Mutating a minibinder against LolB

The target is the outer-membrane lipoprotein LolB from Acidobacteriota.

Target sequence: MPLQAPPPVVAPAPAAPVRAQYGWGYAGADGEGVGTLSLLMEAASGKLILELHAPGERLLLLEGDAASGYRLQVPRQKLDQRATYLSQLPLPFLPQVLSVEGLLHLLRTGEGTGVSILKKDAQGPLKLHWRGKDARGKDQQVWLDRKRWEGK

Starting minibinder sequence: NRRFRRILREEFGITPEEFYDYVGNSFEFRKPRFLQRFPHPRPGQVRRFFRRFRRKMRRKFGPELRPFRNFEIDRYERRFEAELRQ

Predicted complex (target, then binder):
């Protein structure tokens, strides 16, 4: 009887995408903003749809995946930029997003440079505050209040 | 009110509930920053805060929605003033 081969190592199934929505607040040298951050995140493919919006206005749209690259649109700045990697697309009004996995980690745990947890519940961070610099080196702050989290 | 709903849908892409949520969320994001700067605000500082807040909401939604946004902001102002007396 030949020896039975060991079973193959089974790769983990890809995690389901996460859909999330946050109340968004912003304060910087050039003003303040309030709106909604809407997210679709899938770490395995690098798929990201990140939209920042307010009534009657899209403030920012970042979308793409690792296979096709990413596109950043910021209508107020007349910006429409493409890049292979998220790290190449500096975001106004938000912390830098280097990867989908990094963004998920930040939102799930509140861990990140300049990030504080203002409130949490049984599911994790409920209110997050970020303090950092804009492209001109001026202080800016972002507040995120979790409204919806679907997935995982 | 049909005109209110129509303006919100056609110009802003939102429902009345989303409108009231936006006004409330806008207040709630500004309140902690105001209190950090003024932990024990005087009445004039509170009045200036709400005057600036009304101006920002007018810039966002325009003059035609004034009764609806001012109704909601007045409620937040009265509640906030009551909280400060506690």
């Amino acid at each position: 009887m030949p020896l039975q081969a060991p079973p193959p190592v089974v790769a983990p199934a890809p995690a389901a995408p996460v859909r999330a929505q946050y109340g968004w607040g912003y304060a910087g040298a050039d003003g303040e903003g309030v709106g909604t951050l809407s997210l679709l995140m899938e770490a395995a493919s690098g798929k990201l749809i990140l939209e920042l919006h307010a009534p009657g206005e899209r403030l920012l749209l970042l979308e793409g995946d690792a296979a096709s690259g990413y596109r950043l649109q910021v209508p107020r700045q007349k910006l429409d930029q493409r890049a292979t990697y998220l790290s190449q697309l500096p975001l106004p009004f938000l912390p830098q997003v280097l990867s989908v996995e990094g963004l998920l980690h930040l939102l799930r745990t509140g861990e990140g440079t300049g990030v504080s947890i203002l409130k949490k519940d049984a599911q994790g961070p409920l209110k997050l505050h970020w303090r950092g610099k804009d492209a001109r080196g001026k202080d800016q702050q972002v507040w995120l209040d979790r409204k919806r989290w679907e997935g995982k | 009110n049909r005109r209110f709903r129509r303006i919100l849908r056609e110009e802003f892409g939102i429902t009345p509930e989303e409108f009231y949520d936006y006004v409330g969320n806008s207040f709630e994001f500004r309140k902690p920053r105001f209190l950090q700067r003024f932990p024990h605000p005087r009445p004039g500082q509170v009045r200036r805060f709400f005057r600036r807040f009304r101006r920002k909401m007018r810039r966002k939604f325009g003059p035609e929605l004034r009764p609806f946004r001012n109704f909601e902001i007045d409620r937040y102002e009265r509640r906030f003033e009551a909280e400060l007396r506690q």

All structures here are computed rather than measured, as is every judgment that a mutation strengthens, weakens or preserves binding.

The first design places F29E in helix 2 of the starting binder, and predicted recognition of the target is far poorer. F29 lies against the target's strand residues G25, V34 and W143, whereas the glutamate variant has no reliable pose. A charge is probably ill suited to this nonpolar patch. The starting binder remains the template, the best design so far and the one to be mutated next.

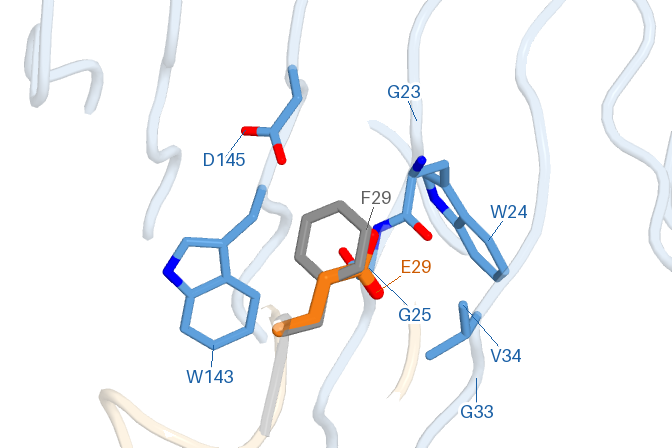
F29E laid onto the template's pose near target G25, V34 and W143, with the old side chain gray, the new one orange and target residues blue. Throughout, dashed lines are the polar contacts of just the one model drawn; the text goes by what most predictions agree on, which may be fewer bonds.

As a variant of the template, E11K is predicted to bind about equally well. Glutamate and lysine both merely graze target G56 from helix 1, which may explain why reversing the charge matters so little. The mutation is not kept.

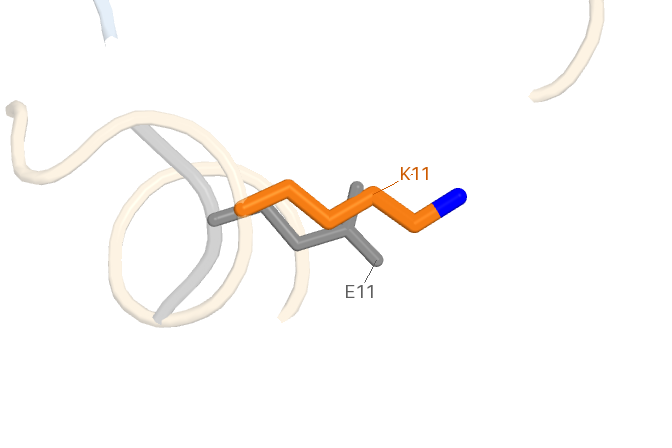
E11K, with no target residue near enough to be drawn.

Modelling places K60D, in helix 3, far below the template. K60 rests on the target's loop residue P55, hydrogen-bonds to its backbone and forms a salt bridge with target E57. Aspartate yields no dependable pose, plausibly because it is short and would be repelled by E57.

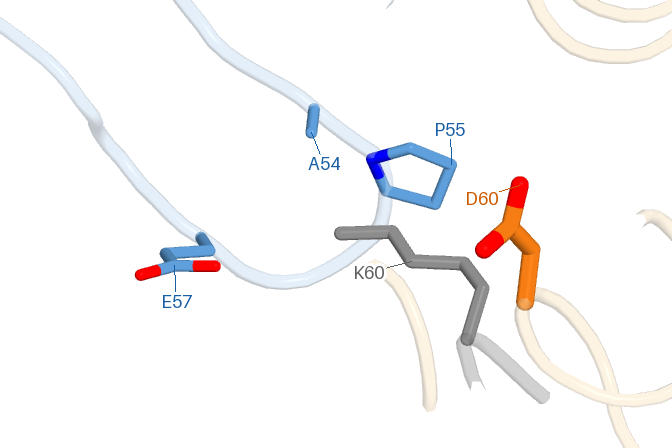
K60D beside target A54, P55 and E57.

With the mutation K60I, predicted binding is weakened. Isoleucine makes no persistent contact with the target, and binder F12 also stops packing against target G56. A branched hydrocarbon cannot supply lysine's hydrogen bond or salt bridge, so K60 stays.

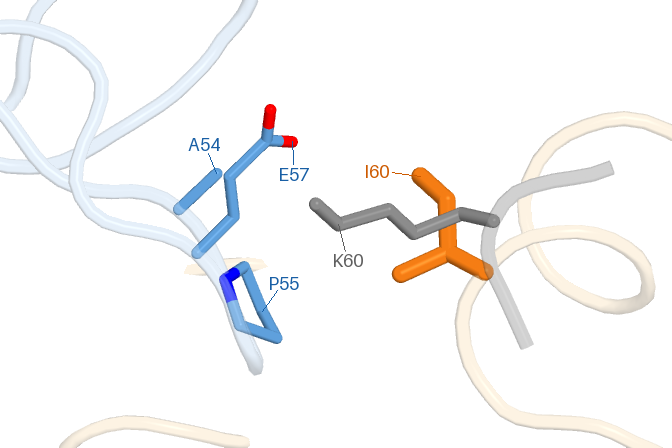
K60I beside target A54, P55 and E57.

In the F29W variant, computed recognition is poorer. Tryptophan keeps the contacts with target G25, V34 and W143 and adds Y26 and E32, but binder K60 loses its salt bridge to target E57. The larger ring may shift the binder at the expense of a contact elsewhere.

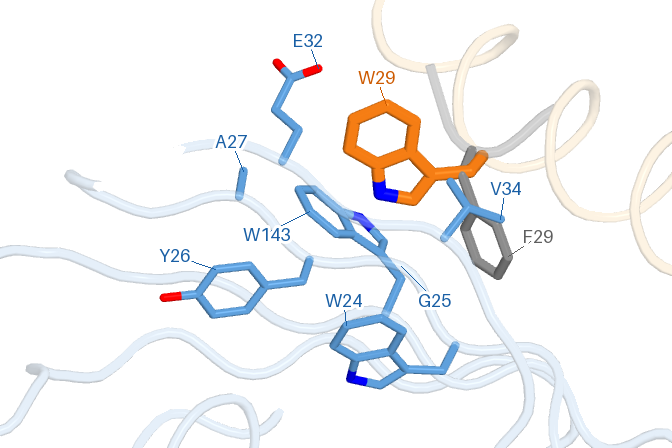
F29W among target G25, Y26, E32, V34 and W143.

The design combining F29W and R30M is also expected to be a weaker binder than the template. In place of F29's packing and R30's salt bridge to target E32, there is no trustworthy pose. Since F29W is unfavorable alone, the loss cannot be assigned to methionine.

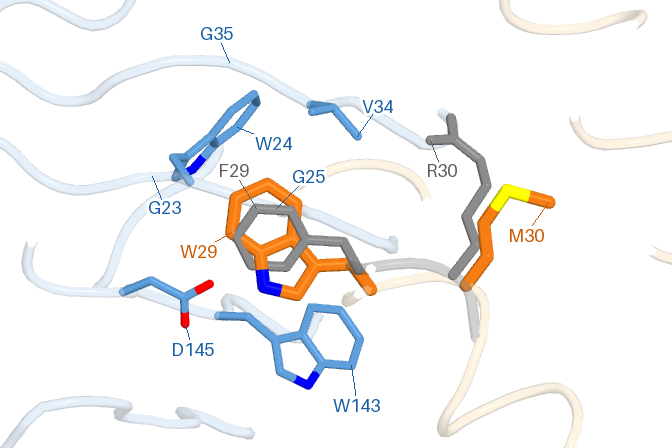
F29W and R30M near target G25, V34 and W143.

The prediction for F29K falls far below the template. Like glutamate, lysine gives no settled pose where phenylalanine covered target G25, V34 and W143. The patch apparently disfavors charge of either sign, and F29 is retained.

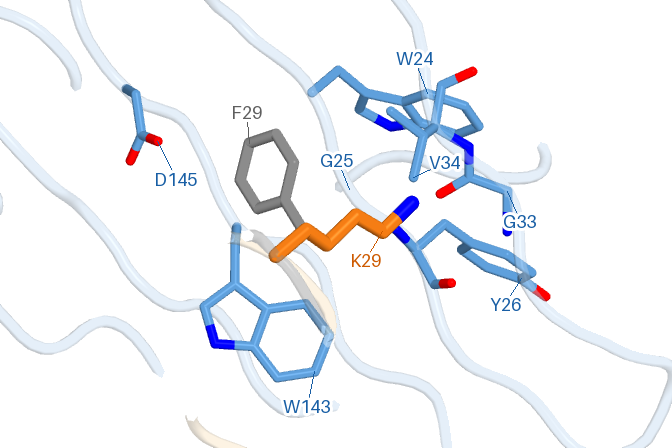
F29K laid onto the template's pose near target G25, V34 and W143.

The mutation K60R improves predicted binding. Arginine preserves the packing on target P55, the hydrogen bond to its backbone and the salt bridge with E57, although it comes close to the target's positively charged R76. The contacts alone do not explain the gain, but arginine's longer reach and broad guanidinium group may serve the same partners better. This design becomes the template.

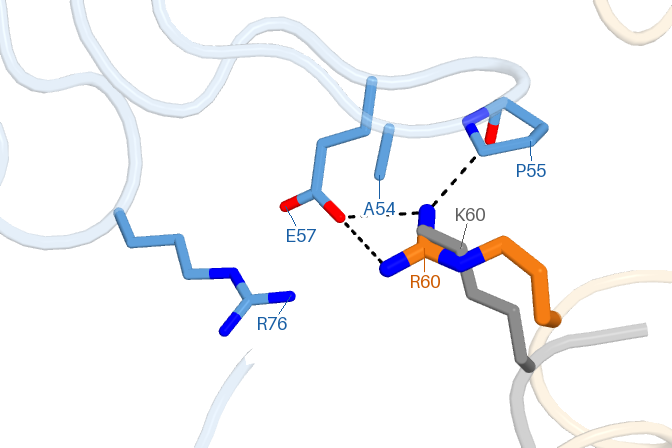
K60R with target A54, P55, E57 and R76.

In the R60N variant, modelled recognition is far poorer. Arginine's hold on target P55 and E57 gives way to an uncertain pose. Asparagine can donate hydrogen bonds, but it probably lacks the length and charge needed here.

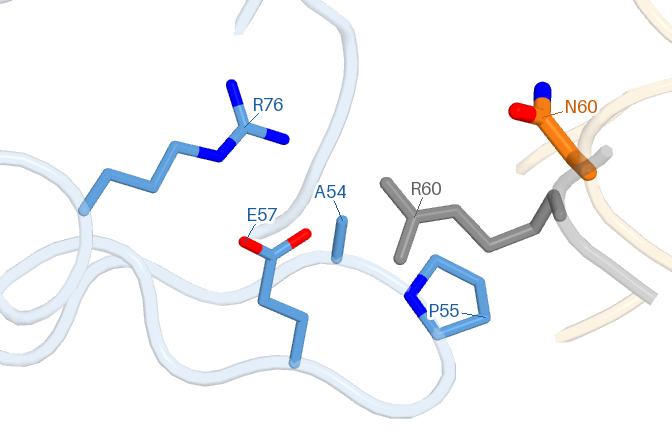
R60N near target P55, E57 and R76.

As a variant of the template, R60F is a far weaker binder in the prediction, with no reliable pose. A phenyl ring could in principle lie on target P55, but it can neither hydrogen-bond to the backbone nor pair with E57. Bulk seems no substitute for a long cationic side chain, and R60 stays.

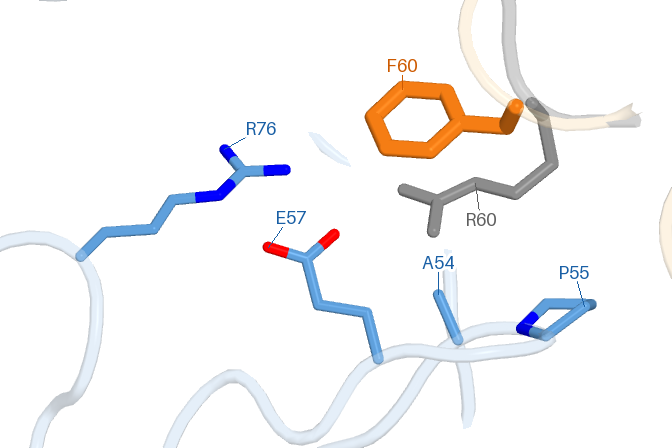
R60F laid onto the template's pose near target P55, E57 and R76.

Computation puts Y22L, in helix 2, far below the template. Y22 packs against target V34 and P55, linking a strand to the loop, and hydrogen-bonds to the V34 backbone. The leucine variant has no well-defined pose, suggesting that hydrophobicity without tyrosine's reach and hydroxyl is insufficient.

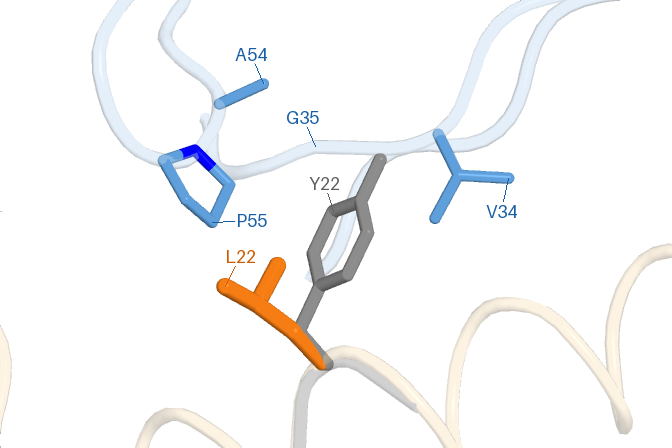
Y22L laid onto the template's pose near target V34, G35 and P55.

With F29I and R33M together, predicted binding is weakened. I29 still meets target G25, V34 and W143, but not Y26 and E32, which F29 touches in this template. M33 keeps R33's contact with target W143 and replaces its salt bridge to E32 with packing. Either the smaller side chain at 29 or the lost charge could be responsible, and neither mutation is kept.

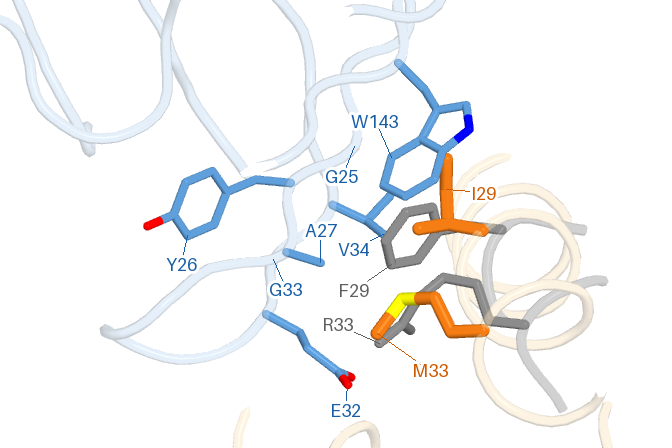
F29I and R33M among target G25, Y26, E32, V34 and W143.

In the I14L variant, predicted recognition is far poorer. Both isomers contact target P55 from a binder loop, and binder S26 even gains a contact with target V34. The contacts do not account for so large a loss; isoleucine's branching may matter to the loop's shape.

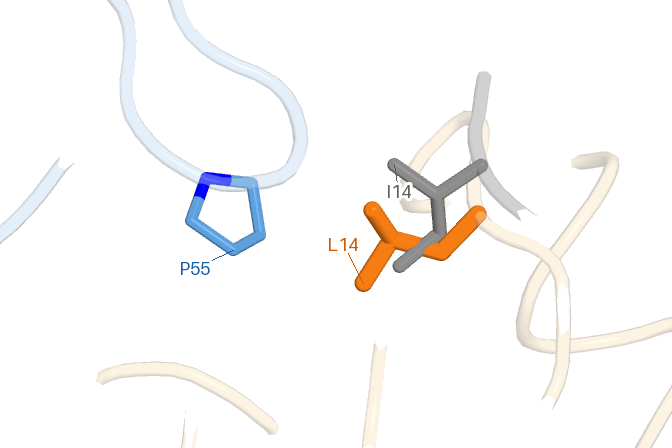
I14L beside target P55.

The R30H design is expected to bind about as well as the template. Histidine gives up the salt bridge to target E32 and only brushes E32 and V34. That bridge therefore appears dispensable, although the template keeps R30.

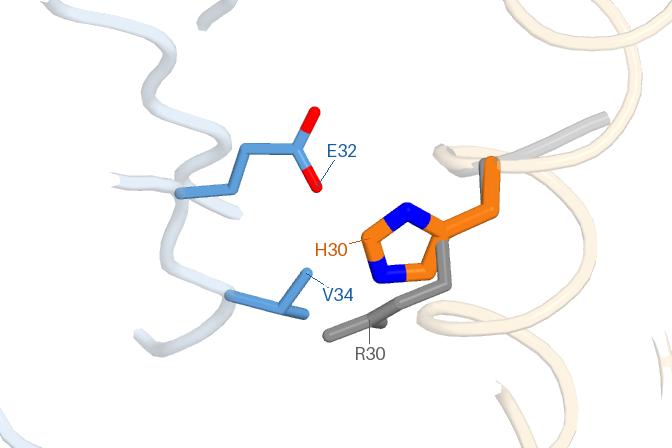
R30H near target E32 and V34.

Modelling places the combination of R30Y and R33L above the template. Both salt bridges from these helix 2 positions to target E32 disappear. Y30 lies against target E32 and V34, and L33 maintains the contact with W143. Elsewhere, binder S26 meets target V34, and binder K56 forms its own salt bridge with E32. Nonpolar packing may suit this strand surface better than two arginines do, particularly with E32 still paired. The mutations share the credit, and both enter the template.

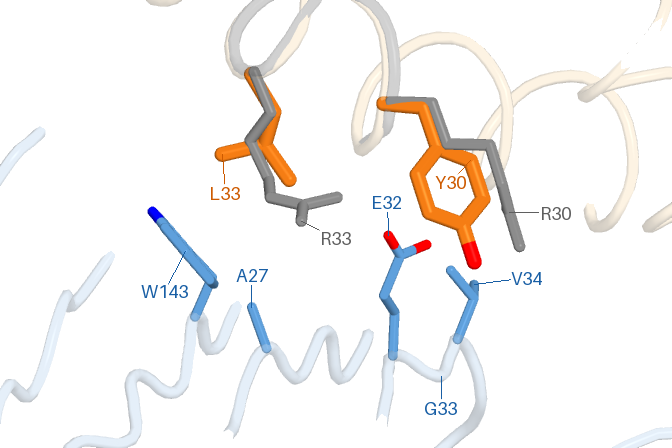
R30Y and R33L with target A27, E32, V34 and W143.

The mutation Y22D greatly weakens predicted binding. Tyrosine's packing on target V34 and P55 and its backbone hydrogen bond are replaced by an unresolved pose. Together with Y22L, this suggests that the site needs a large ring that shorter side chains cannot mimic.

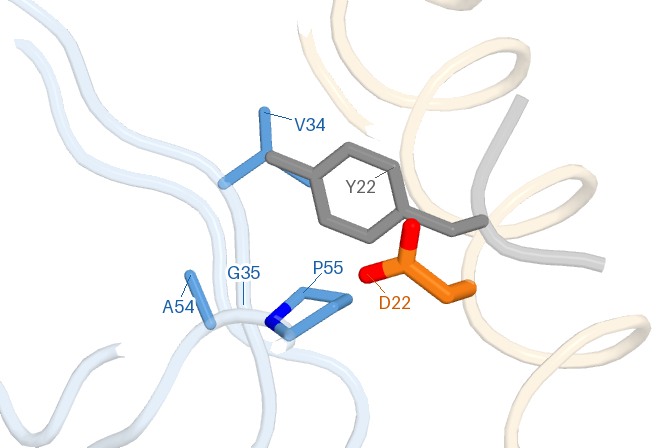
Y22D near target V34, G35 and P55.

In the P32L variant, computed recognition is better. The binder's P32 has no lasting target contact, whereas leucine reaches the target's strand residue H129. Binder N25 now packs on target W143 and hydrogen-bonds to K147, and Y22 gains contact with target G35. In exchange, Y22 loses its hydrogen bond to the target V34 backbone and L33 leaves W143. Leucine adds nonpolar surface, and removing a proline may also let helix 2 settle differently on the strands. The mutation is kept.

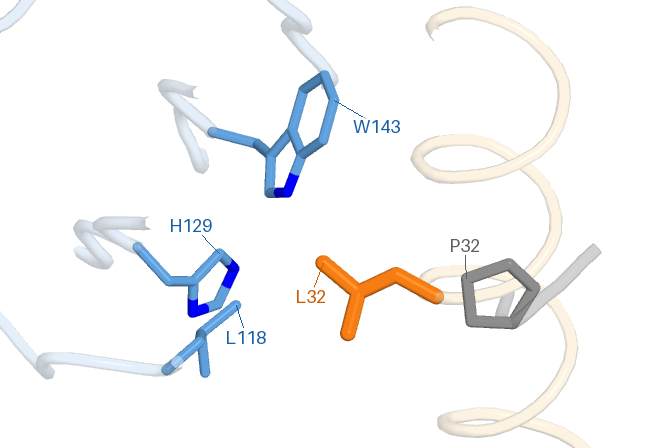
P32L with target L118, H129 and W143.

The best design overall thus carries R30Y, P32L, R33L and K60R. It is predicted to bind far better than the starting binder, and its interface is modelled with confidence.

Final sequence: NRRFRRILREEFGITPEEFYDYVGNSFEFYKLLFLQRFPHPRPGQVRRFFRRFRRKMRRRFGPELRPFRNFEIDRYERRFEAELRQ

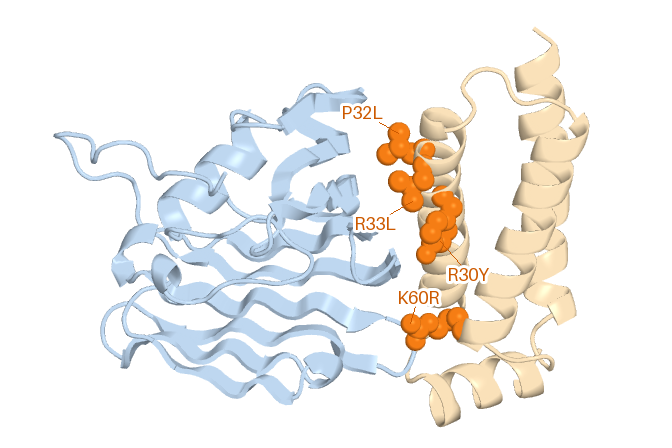
The final complex, with the target pale blue, the binder pale orange and side chains that differ from the start shown as orange spheres.

On the target's strands, the predictions favor aromatic and nonpolar side chains from helix 2. Phenylalanine at binder position 29 covers target G25, Y26, V34 and W143, and tyrosine at 22 spans V34, G35 and P55, probably contributing more through its ring than its hydrogen bond. Leucine at 32 reaches target H129. Y30 and L33 are favored as a pair, the first on target E32 and V34, the second ending up against A27 and Q141. Polar contacts accompany this packing, although none of the following is tested by mutation: binder N25 with target K147, E28 with K127, Q36 with Q141, and K56 with E32.

At the target's P55 loop, the predictions favor a long, positive side chain at binder position 60, preferably arginine, to engage the backbone and E57. Binder F12, I14 and F61 also pack around P55, and F12 makes a backbone hydrogen bond with target G56. The changes to avoid are charge or extra bulk at 29, shorter nonaromatic residues at 22, acidic or neutral residues at 60, and even the seemingly conservative leucine at 14.